# Nanobody replacements against YtxJ

The target is the bacillithiol system redox-active protein YtxJ from Planctomycetota, possibly a single domain of it.

Target sequence: MKHLQSLSDLDRALADPKGTVVLYKHSTQCGICDGAIDQIEQFLKDHPASAEFYYLDLLAHRDVSNEIAQRLGVKHESPQAIVLEGGKVAAVLNHRAIRVPALEKALHV

Starting nanobody, numbered sequentially along the chain: EVQLVESGGGVVQPGGSLRLSCVASRITFPIGIMAWYRQTPGNQRDWLATIFRLSLTSYADSVKGRFTVSRDNAKNTVYLQMNSLRPEDTALYYCRDESRDYWGQGTLVTVSS

The two are predicted to dock like this:
């Protein structure tokens, strides 16, 4: 899983028009976020090559979090997983919806 | 309040190896998402590696293939195995509890002949 730490990192993540990308926003002050990251880890163990996952520590990088919401037109939530296919938003999973079965459905696995 | 203590730093020749440890104490819960950073004088701390709660790992490109992060949850400890060390790896190395935003005090690694 790669990290988003700058707007340049975001530009690189969004530049793949043919790939499947998941942007995951994580809050270090969010109890639901521990459950969400555990689901993502389990999903990646089950499907290690399904998509390129990008981890954002949103409290450390609020500028990147704000830019994601603005560029993609997706209301900010925490935790939030945004699925992109060919650079286009294909699914958004918020809060306790971030679970292995939902990720499998959104990523067609 | 969590206290993180790094150890294992020292002086090593280029091409050498070191293993850093970060022990979490005063903790009432298992350690969460843990990361390693390093800092040279006059620069920001650079992210190196993260180990997630179920041991998924991520690495910065500059250290991928040379550094390995691992965890021992029974000891509330994370490790950084550093191989093929280069002079550019000379820095103060910090561990961070990403889940609670705590930092250790750092351990110094010097790579010189």
């Amino acid at each position: 899983m790669k990290h988003l730490q700058s707007l340049s990192d975001l530009d690189r993540a969004l530049a793949d028009p043919k790939g499947t990308v998941v942007l995951y926003k994580h809050s270090t002050q969010c109890g639901i976020c521990d459950g969400a990251i555990d689901q993502i880890e389990q999903f990646l163990k089950d499907h290690p090559a399904s998509a390129e996952f990008y981890y954002l520590d949103l409290l450390a990088h609020r500028d990147v979090s704000n830019e994601i919401a603005q560029r993609l037109g997706v209301k900010h939530e925490s935790p939030q997983a945004i699925v992109l296919e060919g650079g286009k938003v294909a699914a958004v999973l918020n809060h306790r919806a971030i679970r292995v079965p939902a990720l499998e459905k959104a990523l067609h696995v | 309040e969590v206290q993180l203590v790094e150890s294992g730093g020292g002086v090593v020749q280029p091409g050498g190896s070191l293993r850093l440890s970060c022990v979490a104490s005063r903790i009432t819960f298992p350690i969460g998402i843990m990361a390693w950073y390093r800092q040279t004088p006059g620069n920001q701390r650079d992210w190196l590696a993260t180990i997630f709660r179920l041991s998924l790992t991520s690495y910065a490109d500059s250290v991928k293939g040379r550094f390995t992060v691992s965890r021992d949850n029974a000891k509330n400890t994370v490790y950084l195995q550093m191989n093929s060390l280069r002079p550019e790896d000379t820095a103060l190395y910090y561990c961070r509890d990403e889940s609670r935003d705590y930092w250790g005090q750092g351990t110094l690694v010097t790579v010189s002949s």

Every structure and binding effect here is computed rather than measured.

## R53S/S55G/E98A

This candidate's affinity probably sinks below that of the starting design, our first incumbent. In CDR2, R53 forms salt bridges with the target's helical D34 and D38, which serine cannot do. The backbone at 53 and 55 still hydrogen-bonds to target E41, and A98 removes a charge clash with target D57. The lost salt bridges are the likeliest cost.

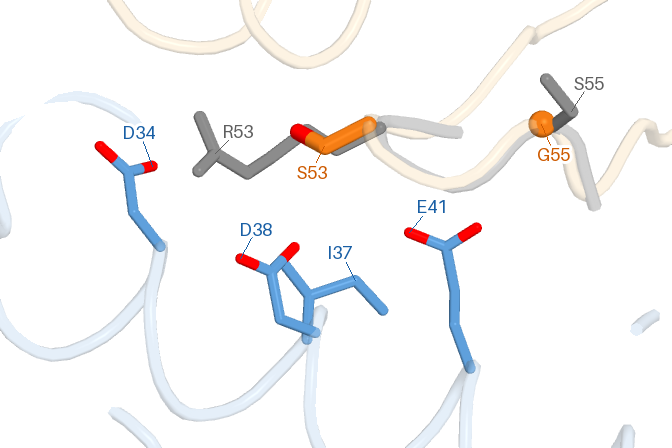
R53S/S55G near target D34, D38 and E41, with old side chains gray, new ones orange and target residues blue. In every panel, a dashed line is a polar contact in that particular model; the text counts only contacts that most of the models share.

## F52S/L54N

If F52S/L54N is made, binding is likely to be poorer. The CDR2 ring of F52 lies against target M1, I37, E41 and Y55, whereas serine reaches only E41. N54 leaves target D38 and E41 to rest against K45, and the nanobody shifts. Trading two hydrophobic side chains for polar ones probably leaves this surface poorly covered.

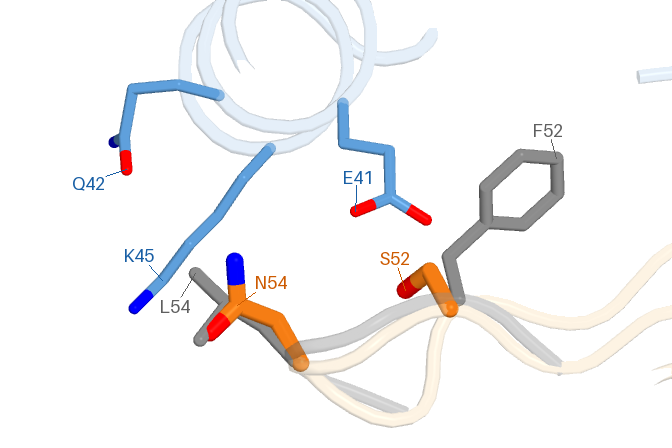
F52S/L54N near target E41, Q42 and K45, with the old binder overlaid on the new pose.

## F52Y/S99N

With F52Y/S99N, predicted binding improves. Y52 gives up target Y55 but keeps M1, I37 and E41, adding a hydrogen bond to the M1 backbone. In CDR3, S99 only grazes target T28, while N99 hydrogen-bonds to D34. Framework residues R45 and W47 also gain hydrogen bonds to target Q5 and H3. Either replacement could be responsible, and both enter the new incumbent.

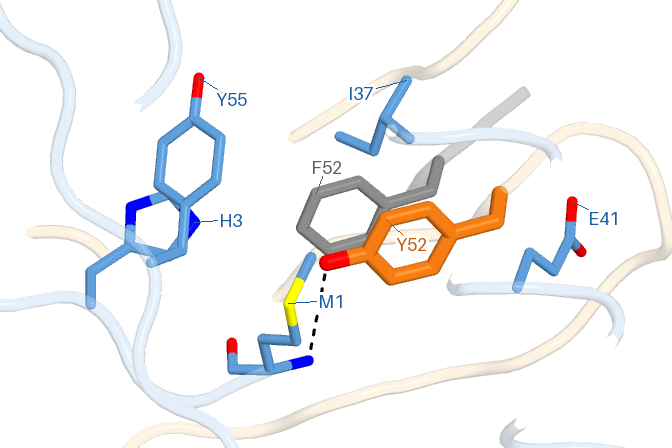
F52Y among target M1, H3, I37, E41 and Y55.

## S55H/D101T

The S55H/D101T mutant should bind far less avidly than the incumbent. H55 keeps the backbone bond to target E41 and adds nothing, while T101 in CDR3 loosens the contact D101 makes with target T28. The new framework hydrogen bonds disappear, and binder E98 again sits near the like charge of target D57, suggesting a disturbance beyond the replaced residues.

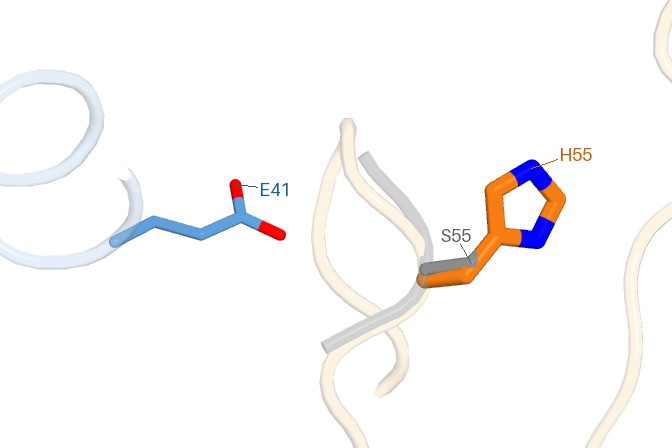
S55H beside target E41.

## L54R/E98A

Against the incumbent, this candidate's computed binding is judged worse. R54 gains a salt bridge to target D38 but loses the leucine's hold on K45. A98 swaps the glutamate's hydrogen bond to target Y55 for a backbone bond to T28. The pose moves and the R45 and W47 hydrogen bonds go, which may outweigh the new charge pair.

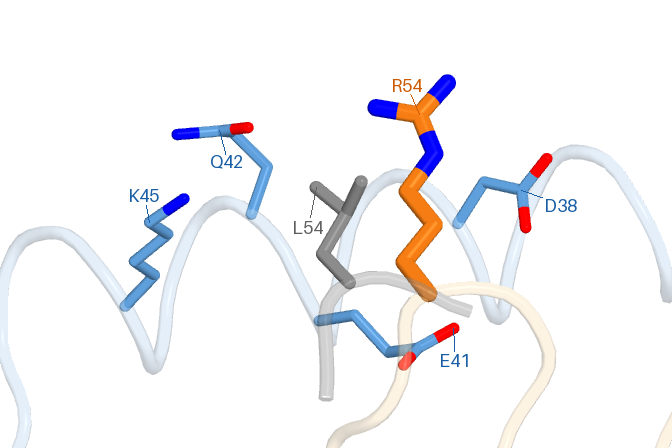
L54R near target D38, E41, Q42 and K45.

## I33V/L54F/S55I

This variant's affinity probably falls far below the incumbent's, and it cannot be placed reliably on the target. In the incumbent, I33 of CDR1 touches target I37, and the backbone at 54 and 55 grips E41. A branched isoleucine at 55 might distort that turn, but there are no new contacts to check this against.

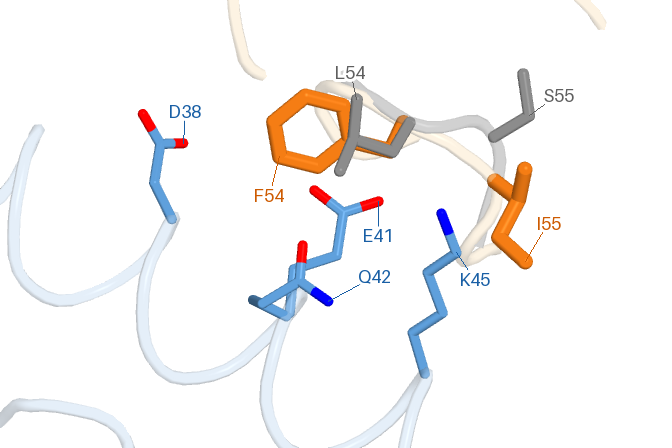
L54F/S55I near target D38, E41, Q42 and K45.

## I33Y/R53Y

With these two tyrosines, binding is likely to be much poorer, and no trustworthy complex emerges. Y53 cannot reproduce the arginine's salt bridge to target D38, and Y33 may be too large for the spot against target I37.

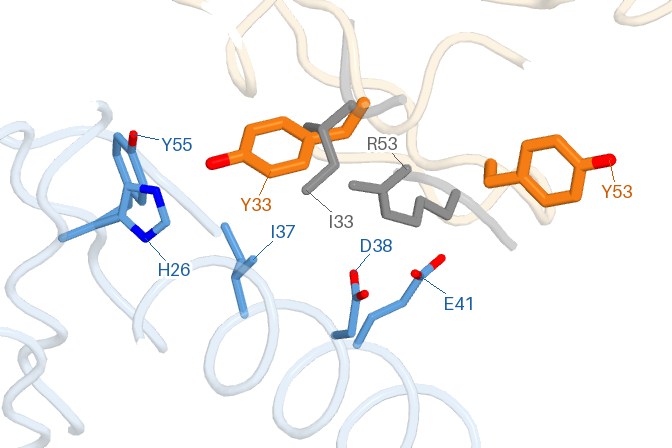
I33Y/R53Y overlaid on the earlier pose, near target H26, I37, D38 and E41.

## Y52R/L54E

Under Y52R/L54E, modelled binding deteriorates sharply and the docking becomes uncertain. Arginine removes the ring that covers target M1 and I37. Glutamate replaces a leucine lying against target E41 and K45, and could be repelled by E41 and nearby D38.

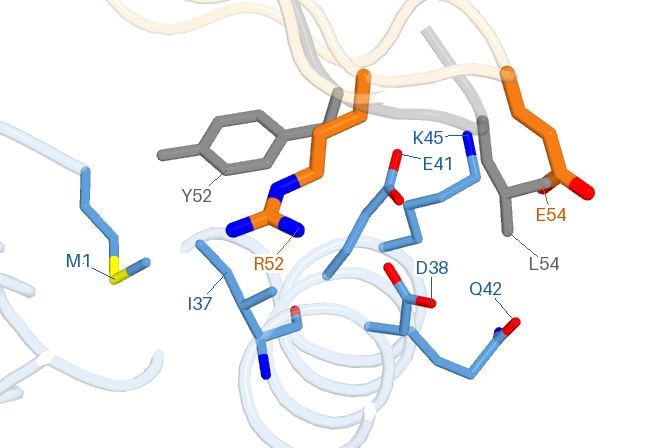
Y52R/L54E overlaid on the earlier pose, near target M1, I37, D38, E41 and K45.

## I33D/R53G/L56R

This mutant should bind much less avidly, and its position on the target is unresolved. Each replacement is plausibly costly. D33 puts a charge where isoleucine meets target I37, G53 gives up the D38 salt bridge, and R56 brings a positive charge to where leucine nestles against target E41, L44 and K45.

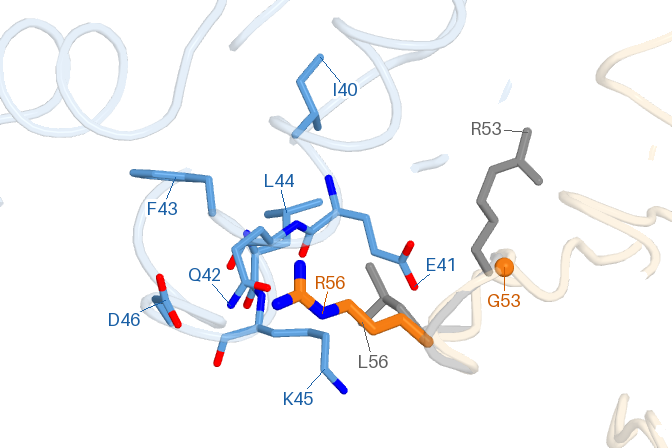
R53G/L56R overlaid on the earlier pose, near target E41, L44 and K45.

## Y52R/R96Y

Predicted binding for this pair is judged far worse, again without a dependable pose. Position 52 loses its ring and presumably the bond to the target's M1 backbone, while Y96 in CDR3 cannot form the arginine's salt bridge with target D57. The two losses cannot be separated.

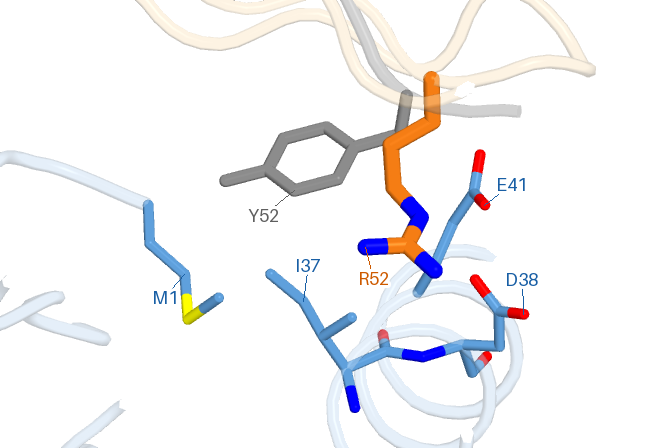
Y52R overlaid on the earlier pose, near target M1, I37, D38 and E41.

## F29Y/I33V

The F29Y/I33V variant's affinity probably rises above the incumbent's. The contacts do not say why: CDR1 position 29 stays essentially clear of the target, and V33 meets target I37 just as isoleucine does. Both replacements are carried forward. Valine at 33 is evidently acceptable, so suspicion for the I33V/L54F/S55I result shifts toward CDR2.

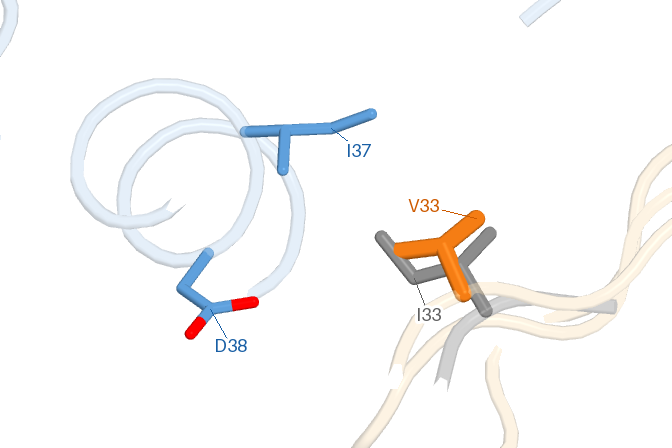
I33V near target I37 and D38.

## L54W/L56V

If L54W/L56V is made, binding is likely to be comparable, and the incumbent stays. W54 gains target D38 while letting go of K45, and the shorter V56 no longer reaches target L44. Both keep their backbone bonds to E41, which may be why the pair is tolerated. Position 54 apparently has room for a large ring.

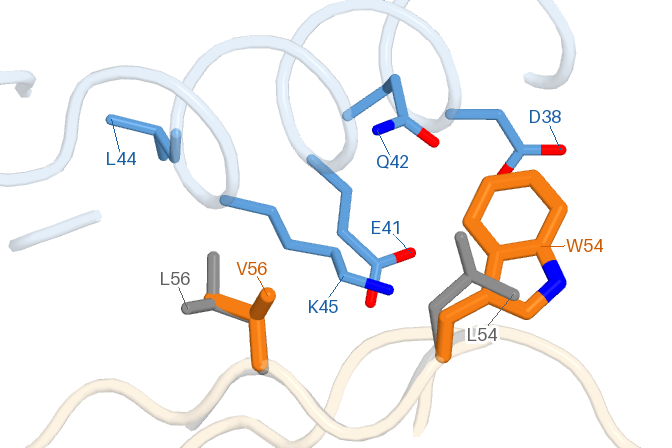
L54W/L56V near target D38, E41, L44 and K45.

## E98R/N99S

With E98R/N99S, computed binding drops steeply, and no binding mode is credible. The incumbent's E98 hydrogen-bonds to target Y55, and its N99 both bonds to and leans against D34. Reversing one charge and shortening the neighbor may unseat CDR3, even though arginine looks attractive so near target D57.

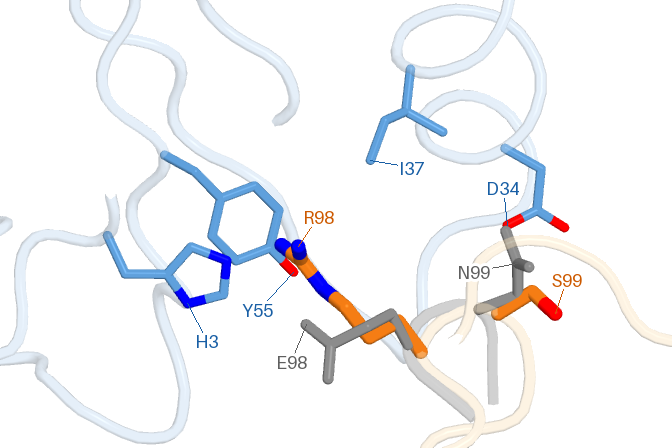
E98R/N99S overlaid on the earlier pose, near target H3, D34, I37 and Y55.

## Y52F/N99S

This double reversion should bind far less avidly than the incumbent. F52 still covers target M1, I37 and E41, but without a hydroxyl it loses the bond to the M1 backbone. S99 keeps a hydrogen bond to target D34 but not the close packing, and the R45 and W47 hydrogen bonds vanish. This supports the Y52/N99 pair without showing which matters more.

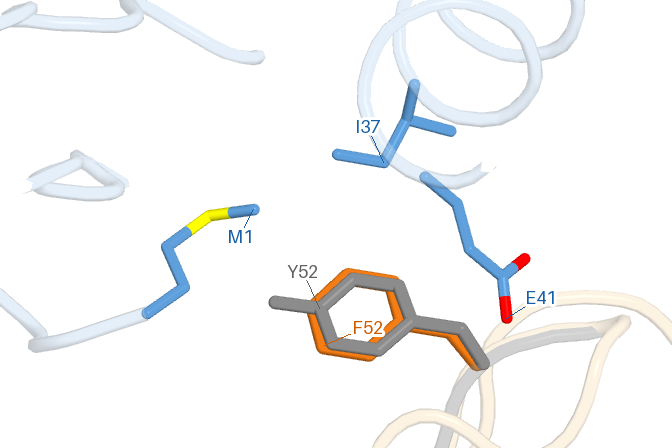
Y52F against target M1, I37 and E41.

## P30R/L54R/S55G

This candidate's predicted binding is judged better, and it becomes the incumbent. R54 keeps the backbone bonds to target E41 and K45 and adds a hydrogen bond to Q42. G55 holds its backbone bond to E41, binder E98 gains one to target H26, and R30 in CDR1 makes no lasting contact.

In L54R/E98A, the same arginine turns toward target D38 instead, so its effect seems to depend on its surroundings. Glycine may ease the turn, but no candidate isolates it.

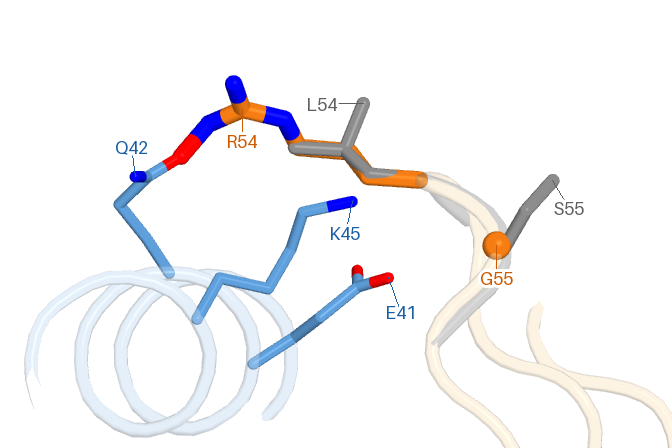
L54R/S55G near target E41, Q42 and K45.

## Y52E/R54K

This variant's affinity probably sinks far below the incumbent's, with no convincing fit to the target. E52 replaces the ring over target M1 and I37 with a negative charge beside E41. K54 keeps its charge but may miss target Q42. Since position 54 accepts quite different side chains, the glutamate is the stronger suspect.

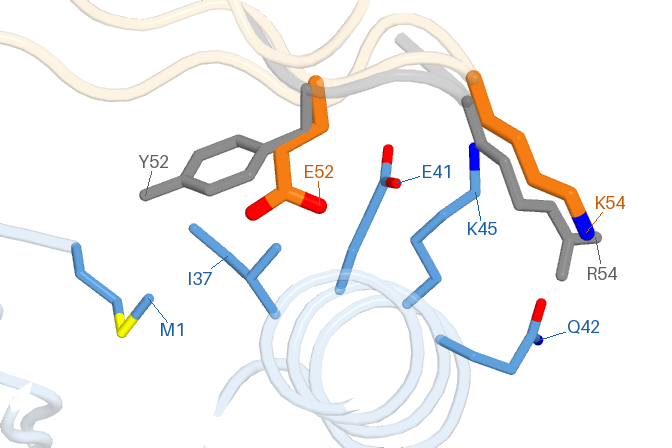
Y52E/R54K overlaid on the earlier pose, near target M1, I37, E41, Q42 and K45.

## L56I/R96Y

With L56I/R96Y, binding is likely to be much poorer. I56 still lies against target E41, L44 and K45 but loses its backbone bond to E41. Y96 merely brushes target T28 and D57, so that salt bridge is gone. The hydrogen bonds from binder R54 to Q42 and binder E98 to Y55 also break. Both R96Y candidates fare badly, which implicates the salt bridge without isolating it.

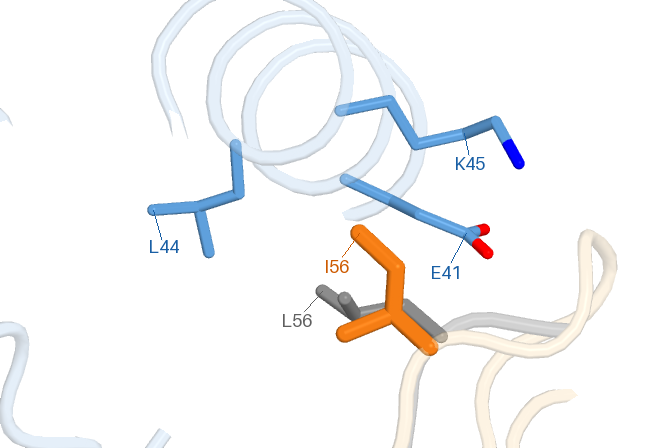
L56I against target E41, L44 and K45.

## What YtxJ wants from a binder

The best design carries F29Y/P30R/I33V/F52Y/L54R/S55G/S99N. It is predicted to bind far better than the start, with a confidently modelled interface.

Final sequence: EVQLVESGGGVVQPGGSLRLSCVASRITYRIGVMAWYRQTPGNQRDWLATIYRRGLTSYADSVKGRFTVSRDNAKNTVYLQMNSLRPEDTALYYCRDENRDYWGQGTLVTVSS

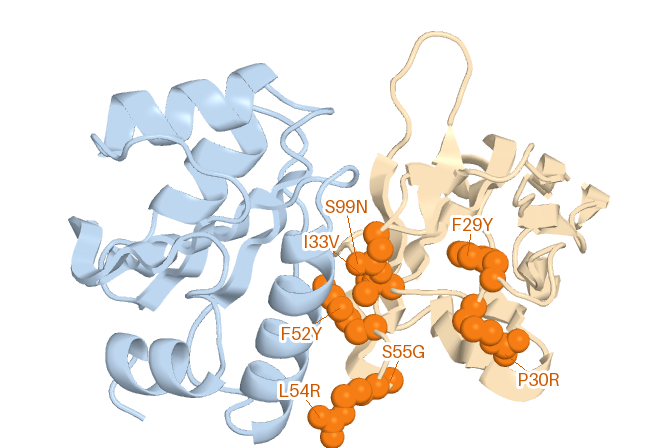
The final complex, with the target pale blue, the binder pale orange and side chains that differ from the start as orange spheres.

The predictions favor a CDR2 turn whose backbone, from 53 to 56, hydrogen-bonds to target E41. Around it they favor tyrosine at 52 to cover target M1 and I37, arginine at 53 for D38, glycine or serine at 55, and leucine at 56 against L44 and K45. Position 54 is more permissive, with arginine able to reach target Q42. In CDR1, a modest aliphatic residue at 33 suits target I37.

In CDR3, the favored side chains are polar and matched to target partners: R96 to D57, E98 to Y55, N99 and R100 to D34, and D101 to T28. Framework R45, W47 and D61 hold the target's K2, H3 and Q5.

Though always tested alongside other replacements, the changes to avoid appear to be a small or charged residue at 52, a bulky one at 55, tyrosine or aspartate at 33, loss of glutamate at 98, and loss of arginine at 53 or 96.